A nanobody against a DUF3310 domain-containing protein

The nanobody covers a mostly helical face of its target, a DUF3310 domain-containing protein, where lysines and arginines lie among tyrosines and glutamines, with loops at the edges.

Target sequence: MSKRSDLWDAFARSVRDHINDYTVPQYGDYPDDLLEEFSAENCVRAIEKYVRRYGKNSRPGQAQLDMLKIAHYASEAYRKMGEENG

Starting nanobody: QVQLQESGGGLVQAGGSLRLSCAASGSNSSIYDADWDRQAPGKQRELVATIYSDGDTEYADSVKGRFTISRDNAKNTVYLQMNSLKPEDTAVYYCNADVGYGGRPELNYWGQGTQVTVSS

The two are predicted to dock like this:
């Protein structure tokens, strides 16, 4: 076990909590949710939005929250790309 | 719970103007940033205009100087003023926004779309 993986685990828990507390209530849950209708490209486009607005959001805490959103969309893009190759 | 509702679309002659509105419902909700996208039949959805929470704006090259995005925080509404309309602007226009309420994190929402048709 490494300090780098410990840091990742703490971040991943925050992503998981955001998904359970906000994303699933808003969009539904796998496999019957809106995210299943997104292509991998749609997920990448969503990531581009949050990257573009970095530094342009005046609400406290929002930049960090955007990183959780980016991570979730990245994991979905990864999974969808894996399904295309399998 | 938040919903985005677009309005203001319709039929207009080339050279005309329309103003689109995108209103967020729900007590205590606030729009922080927003985009207008459009999709013409058989084409990919494209970004038209963005307003960031700090007030900065960005536009697609095809609409610069003709379209203006703005926000009225008191009405919790984002507008797209479209002037000097061309037939090429014909599309369904979609509002996308990150909206927060109470002490909760911002979440991303899409509206259902409003049709804009520009006749030559």
């Amino acid at each position: 076990m490494s300090k780098r993986s410990d840091l990742w685990d703490a971040f991943a828990r925050s992503v998981r909590d955001h998904i359970n507390d906000y994303t699933v209530p808003q969009y539904g849950d796998y496999p019957d949710d809106l995210l299943e209708e997104f292509s991998a490209e749609n997920c990448v486009r969503a990531i581009e939005k949050y990257v573009r607005r970095y530094g342009k959001n005046s609400r406290p805490g929002q930049a960090q929250l955007d990183m959780l959103k980016i991570a979730h969309y990245a994991s979905e893009a990864y999974r969808k790309m894996g399904e295309e190759n399998g | 719970q938040v919903q985005l509702q677009e309005s203001g679309g319709g039929l207009v002659q080339a050279g005309g103007s329309l103003r689109l509105s995108c209103a967020a419902s729900g007590s205590n909700s606030s729009i922080y940033d927003a985009d207008w996208d459009r999709q013409a039949p058989g084409k990919q959805r494209e970004l038209v205009a963005t307003i960031y929470s700090d007030g900065d704006t960005e536009y697609a090259d095809s609409v610069k100087g003709r379209f203006t995005i703005s926000r009225d925080n008191a009405k919790n509404t984002v507008y797209l003023q479209m002037n000097s309309l061309k037939p090429e602007d014909t599309a369904v226009y979609y509002c996308n926004a990150d909206v927060g309420y109470g002490g909760r994190p911002e979440l991303n929402y899409w509206g259902q779309g409003t049709q804009v048709t520009v006749s030559s």

Residues are numbered sequentially along each chain, with no antibody numbering scheme. All structures are computer models, and every verdict on binding is a prediction drawn from them, with nothing measured. Mutations are always in the binder, and each trial is compared with the baseline, the best design up to that point.

Trial 1. The binder bearing Leu107Pro is predicted to engage the target less tightly than the baseline does. In CDR3, Leu107 rests against the target's Tyr22 and Gln26. The variant has no reliable pose, but proline probably covers less of that surface and constrains the backbone.

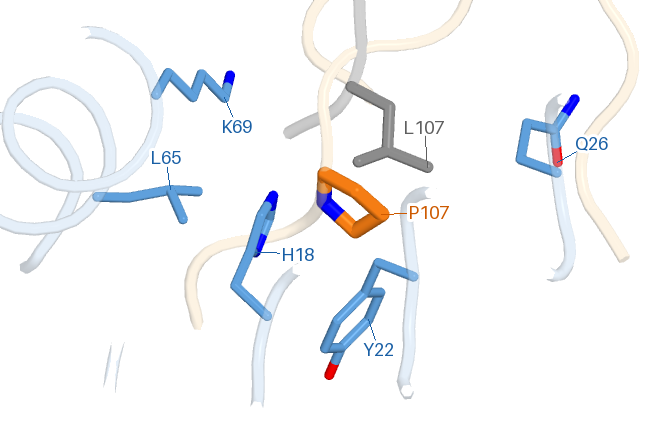
Leu107Pro near the target's Tyr22 and Gln26, with the old side chain gray, the new one orange and target residues blue. Throughout, dashed lines are the polar contacts of just the one model drawn; the text follows the consensus of the predictions, so the two can differ.

Trial 2. Predicted binding by the Gly103Tyr/Glu106Gln variant trails that of the baseline. Both sites are in CDR3: Gly103 only grazes the target's Arg59, while Glu106 forms a salt bridge with its Arg53. Losing that charge or adding a bulky ring could be responsible, and the uncertain model cannot say which.

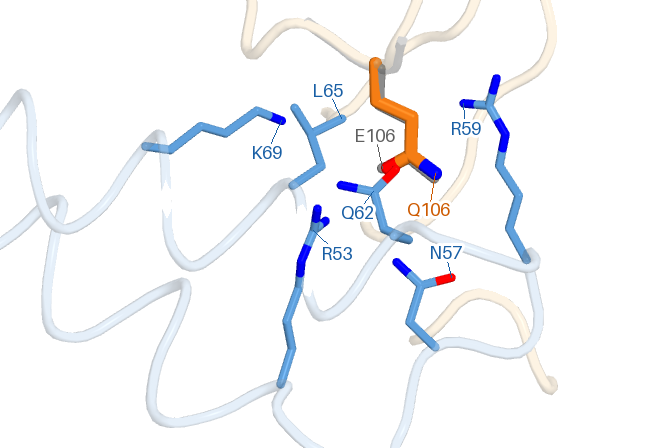
Glu106Gln, overlaid on the baseline pose, with the target's Arg53, Arg59 and Gln62.

Trial 3. Asp98Ser/Glu106His is predicted to be an affinity-reducing change. Asp98, in CDR3, pairs with the target's Lys49, Arg53 and Lys69, and Glu106 also pairs with Arg53. No dependable pose emerges, but removing both acids plausibly leaves this positive patch short of partners.

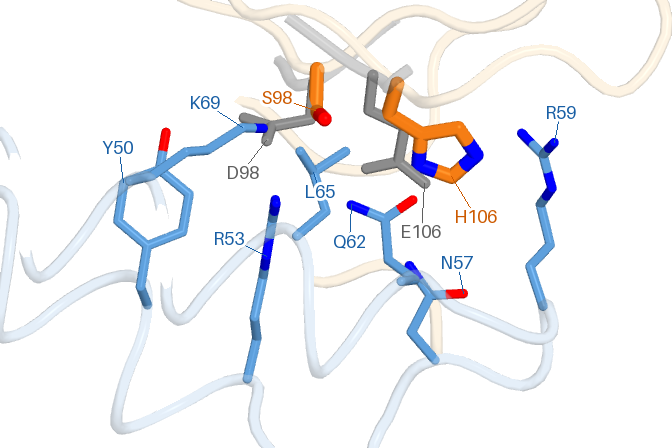
Asp98Ser and Glu106His with the target's Tyr50, Arg53 and Lys69.

Trial 4. With Ser53Asn/Ala97Asp, the binder is expected to hold the target less tightly than the baseline does. Ser53, in CDR2, lies against the target's Asn57 and hydrogen-bonds to the backbone of its Ser58, while Ala97, in CDR3, hardly reaches its Lys49. Either larger side chain might fit poorly, though the variant's placement is unresolved.

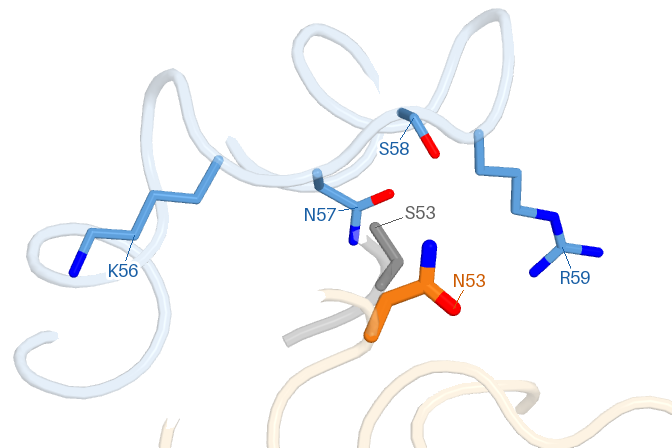
Ser53Asn beside the target's Asn57 and Ser58.

Trial 5. Modelled binding by the Arg104Tyr variant falls short of the baseline's. Arg104, in CDR3, hydrogen-bonds to the target's Arg59 through its own backbone, which tyrosine could also do in principle. The known contacts do not explain the loss, and the new ones are uncertain.

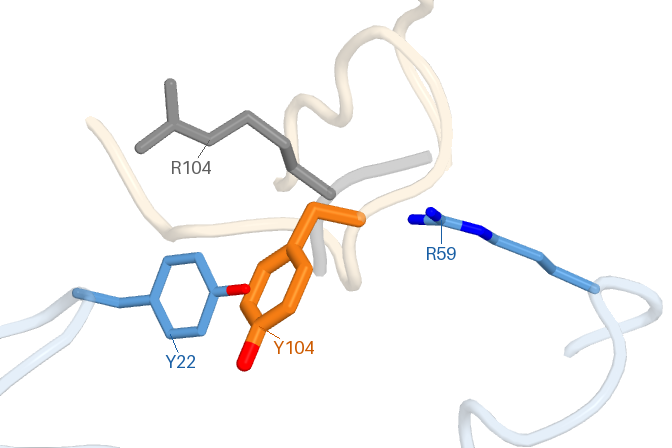
Arg104Tyr, overlaid on the baseline pose, with the target's Tyr22 and Arg59.

Trial 6. Leu107Lys lowers predicted affinity. A long, charged side chain replaces the leucine lying on the target's Tyr22 and Gln26. The model finds no settled pose, but lysine is probably a poor substitute for nonpolar packing, especially on a face already rich in positive charge.

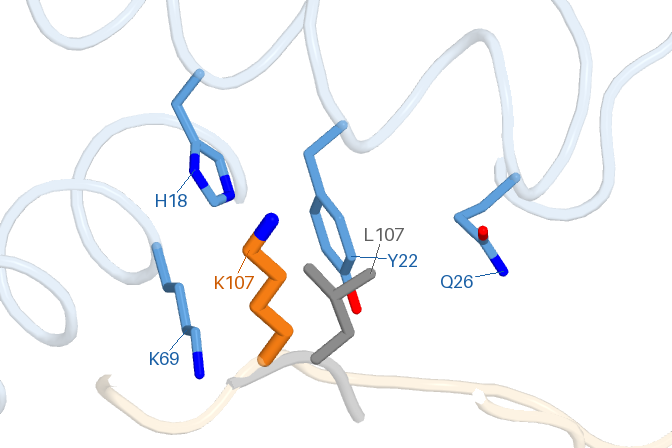
Leu107Lys near the target's Tyr22, Gln26 and Lys69.

Trial 7. The Asp33Glu binder is predicted to grip the target less tightly than the baseline does. Asp33, in CDR1, sits against the target's Arg53 and forms a salt bridge with it. Glutamate keeps the charge yet gives no trustworthy pose, which suggests that side-chain length matters too.

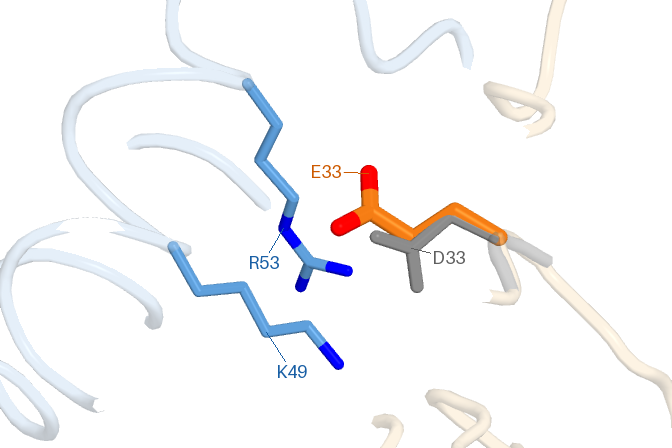
Asp33Glu, overlaid on the baseline pose, with the target's Lys49 and Arg53.

Trial 8. Predicted binding by the Asp54Glu/Asp98Leu/Pro105Arg variant surpasses that of the baseline. The pose shifts. In CDR2, position 54 trades its contacts with the target's Lys56 for a hydrogen bond to the Ser58 backbone. Leu98 gives up the aspartate's salt bridges and packs against the target's Lys49, Tyr50 and Arg53. The ring and the long carbon stems there can accommodate leucine, and a like-charge approach to the target's Asp66 disappears. In CDR3, Arg105 stays on the target's Tyr22, leaves its Leu65 and adds a backbone hydrogen bond to its Gln26. Elsewhere, the binder's Asp35 gains a salt bridge with the target's Arg52. No single mutation can take the credit, and all three enter the new baseline.

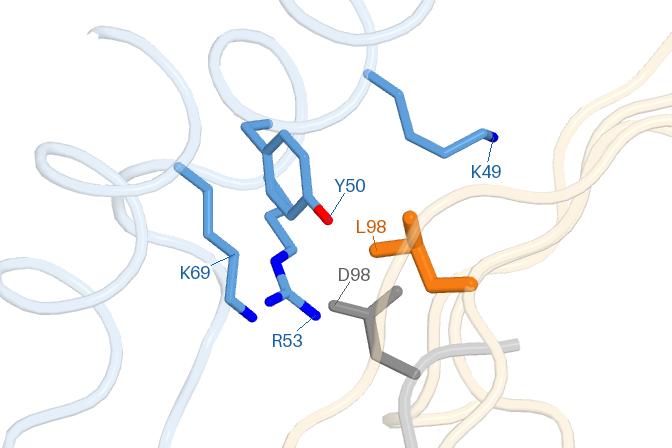
Asp98Leu among the target's Lys49, Tyr50, Arg53 and Lys69.

Trial 9. Asp33Pro/Asn96Thr/Arg105Lys is predicted to reduce affinity sharply. Asp33 pairs with the target's Arg53, Asn96 in CDR3 just brushes its Lys49, and Arg105 lies on its Tyr22. Proline cannot keep the salt bridge, making it a natural suspect, but with three changes and no clear pose the cause stays open.

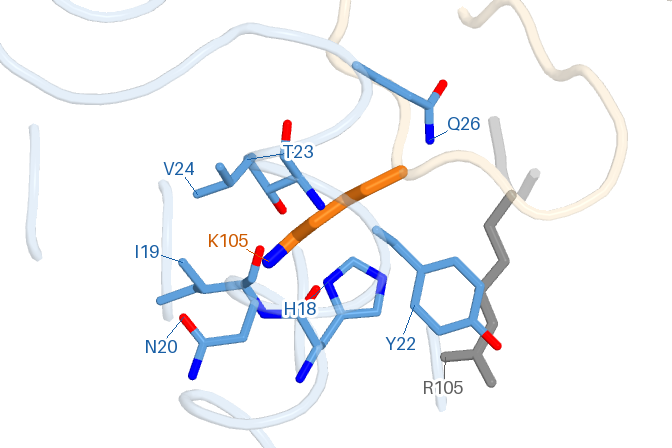
Arg105Lys, overlaid on the baseline pose, with the target's His18, Tyr22 and Gln26.

Trial 10. The binder bearing Ser53Asp is expected to engage the target far less tightly than the baseline does. Ser53 now makes only glancing contact with the target's Arg59. An acid near arginine might seem attractive, yet the variant cannot be placed reliably, and so light a contact does not explain the drop.

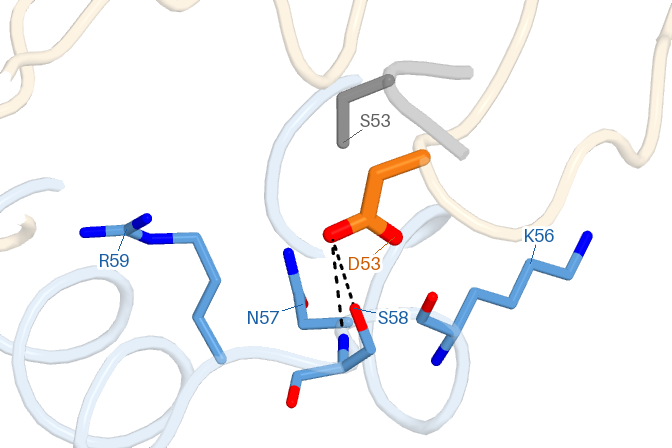
Ser53Asp near the target's Lys56, Asn57 and Arg59.

Trial 11. Computed binding by the Glu54Asn variant lags far behind the baseline's. Glu54 hydrogen-bonds to the backbone of the target's Ser58. The shorter, neutral asparagine may fail to reach it, although the model is too uncertain to show this.

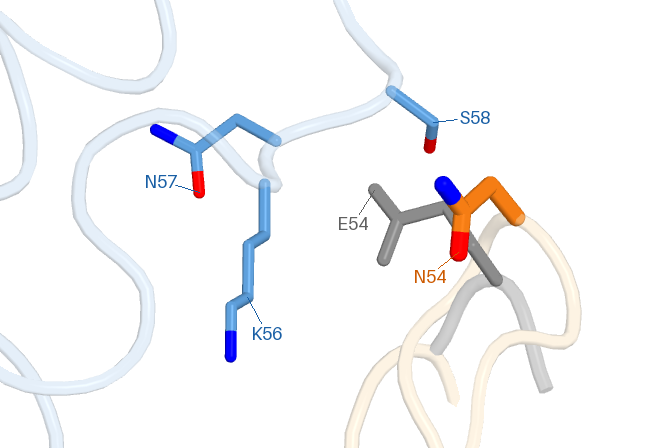
Glu54Asn beside the target's Lys56, Asn57 and Ser58.

Trial 12. Asp33Thr/Arg105Pro weakens predicted binding. Threonine removes the charge facing the target's Arg53. Proline, the original residue at 105, lacks the backbone NH that may support the bond to the target's Gln26. Either could matter, and no convincing pose is available to distinguish them.

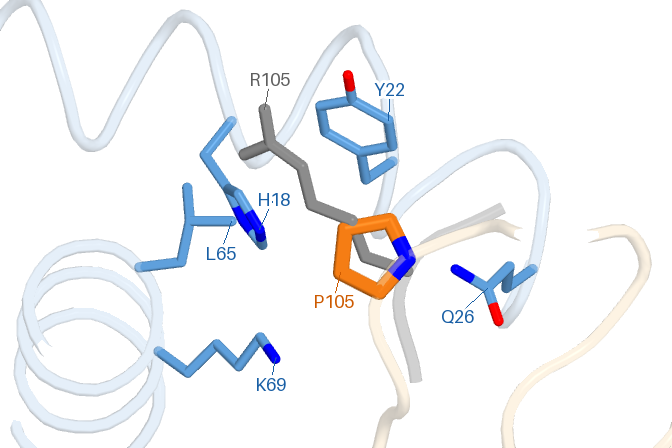
Arg105Pro near the target's Tyr22, Gln26 and Leu65.

Trial 13. With Tyr32Ile, the binder is predicted to hold the target much less tightly than the baseline does. Tyr32, in CDR1, packs against the target's Arg59. The new arrangement is undetermined, but an aromatic ring offers arginine a flat partner that branched isoleucine presumably cannot match.

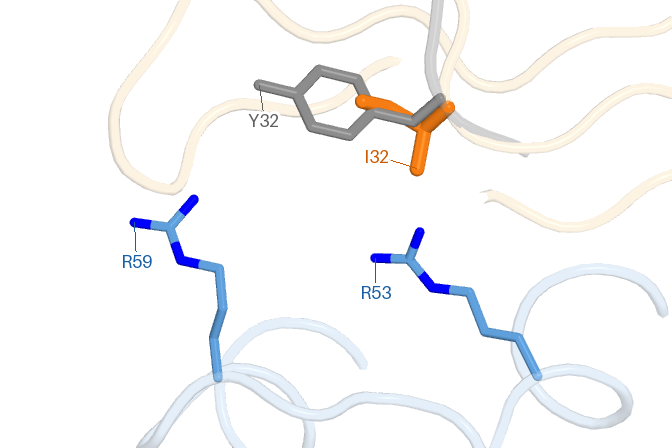
Tyr32Ile with the target's Arg53 and Arg59.

Trial 14. Predicted binding by the Asp35Val/Thr50Ser/Ser53Ile variant is far below the baseline's. Asp35, in CDR1, forms salt bridges with the target's Lys49 and Arg52. In CDR2, Thr50 hydrogen-bonds to that same arginine, and Ser53 skims the target's Arg59. Losing the acid is a plausible cause, but it is not isolated and the pose is unreliable.

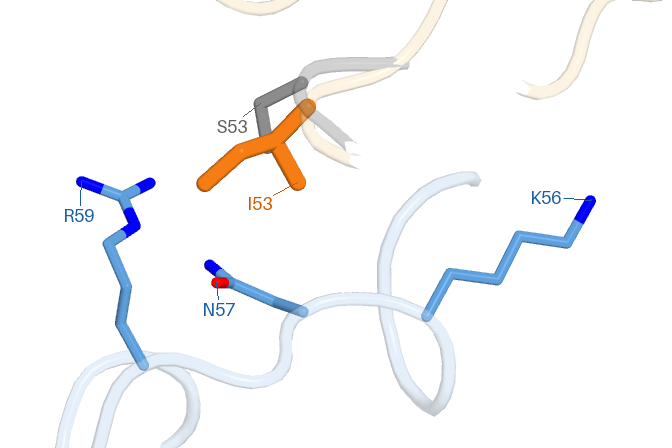
Ser53Ile, overlaid on the baseline pose, with the target's Lys56, Asn57 and Arg59.

Trial 15. Ala34Trp is predicted to be a strongly affinity-reducing change. Ala34, in CDR1, scarcely meets the target's Lys49. The variant finds no firm placement; perhaps the large ring disturbs the binder's own packing and displaces the flanking Asp33 and Asp35.

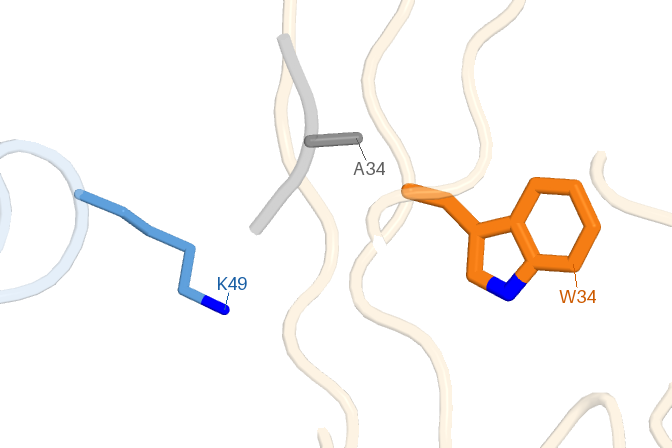
Ala34Trp with the target's Lys49.

Trial 16. The Leu107Ser binder is expected to engage the target far less tightly than the baseline does. Leu107 now nestles against the target's Thr23, Gln26 and Tyr27, a surface that small, polar serine would probably leave uncovered. As with proline and lysine here, no credible pose results.

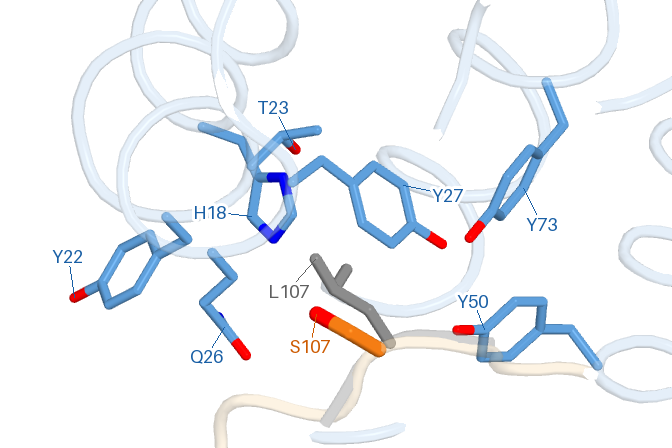
Leu107Ser, overlaid on the baseline pose, with the target's Thr23, Gln26 and Tyr27.

Trial 17. Modelled binding by the Glu54Asn/Arg105Gly variant exceeds that of the baseline. Asn54 hydrogen-bonds to the backbone of the target's Lys56 instead of Ser58. Gly105 gives up the packing on the target's Tyr22 but keeps the backbone bond to its Gln26. Since Glu54Asn alone fares badly in trial 11, Gly105 makes the difference in that background, perhaps by freeing the loop or removing a positive charge. Both mutations are carried forward.

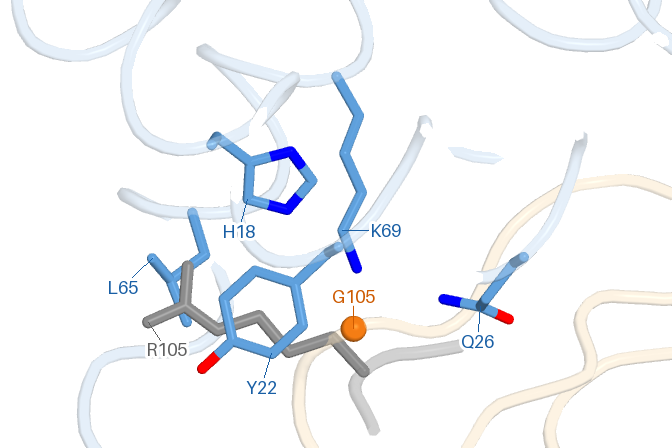
Arg105Gly near the target's Tyr22, Gln26 and Lys69.

Trial 18. Arg104Gly is predicted to be an affinity-enhancing change. Arg104 packs on the target's Leu65 and hydrogen-bonds to the backbone of its Pro60. Glycine loses these contacts, keeps a backbone bond to the target's Lys69 and adds one to its Gln62. Nearby bonds rearrange: the backbones of the binder's Val99 and Gly103 now engage the target's Gln26 and Tyr22, while the bonds from Gly103 to Arg59 and from Gly105 to Gln26 lapse. Tyrosine did not help here in the starting design, so the benefit likely comes from small size and flexibility more than from charge removal alone. This variant becomes the baseline.

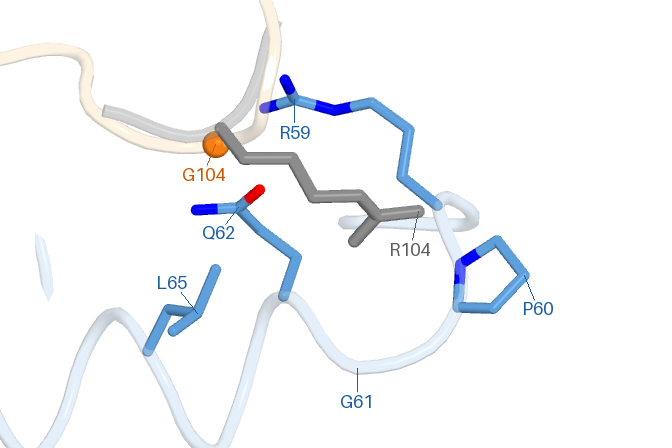
Arg104Gly with the target's Arg59, Pro60, Gln62 and Leu65.

Trial 19. The binder bearing Leu98Asn is predicted to engage the target far less tightly than the baseline does. Asn98 still touches the target's Lys49 and Tyr50 and adds a hydrogen bond to that tyrosine, but it no longer packs on Arg53. The binder's Glu106 also loses its packing on the target's Arg53 and its backbone bond to Tyr50. New polar contacts from the binder's Asp33 and Ser53 evidently do not compensate, suggesting that leucine's nonpolar bulk helps organize this region.

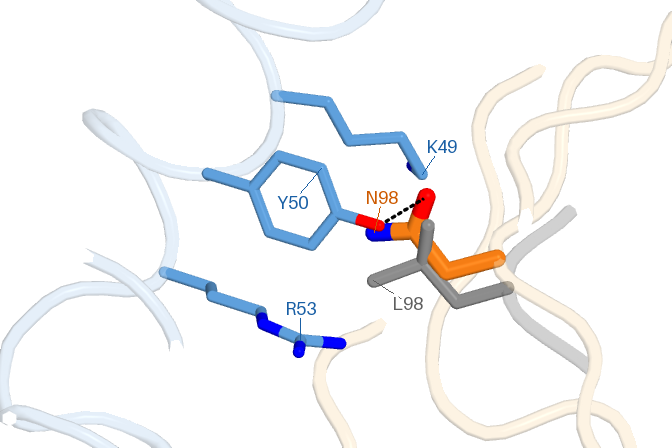
Leu98Asn among the target's Lys49, Tyr50 and Arg53.

The best design overall comes from trial 18 and carries Asp54Asn/Asp98Leu/Arg104Gly/Pro105Gly relative to the start. Its predicted binding is far stronger than the starting nanobody's, and its interface is modelled with confidence.

Final nanobody: QVQLQESGGGLVQAGGSLRLSCAASGSNSSIYDADWDRQAPGKQRELVATIYSNGDTEYADSVKGRFTISRDNAKNTVYLQMNSLKPEDTAVYYCNALVGYGGGGELNYWGQGTQVTVSS

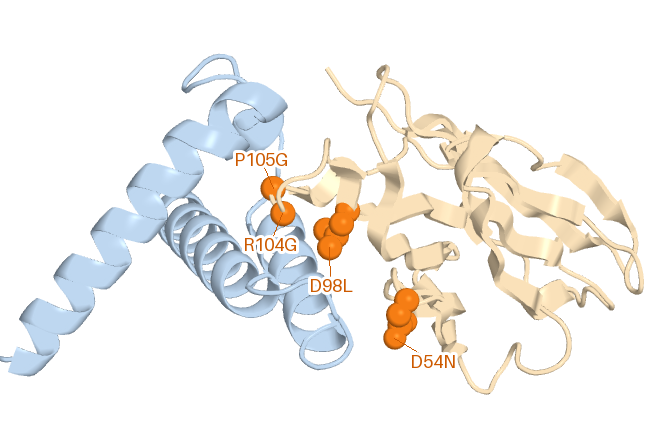
The whole final complex, with the target pale blue, the binder pale orange and side chains that differ from the start as orange spheres.

For this target, the predictions favor acids around a nonpolar center. The binder's Leu98 lies on the target's Lys49, Tyr50 and Arg53, while its Asp33, Asp35, Asp56 and Glu106 pair with the target's Lys49, Arg52, Arg53, Lys56 and Arg59. Of these acids, only Asp33 is tested alone, and there the shorter side chain is preferred.

The models also favor an aromatic ring at binder position 32 against the target's Arg59, and leucine at 107 against its Thr23, Gln26 and Tyr27. Glycines at 104 and 105 suit a stretch of CDR3 that meets the target largely through backbone hydrogen bonds. Position 54 depends on context, with asparagine succeeding only alongside Gly105.

The predictions argue against asparagine at 98, proline or polar residues at 107, and larger side chains at 34 and 53, even though those last two positions make little contact. Extra charge pairs and hydrogen bonds appear useful on this face only when the packing around them is preserved.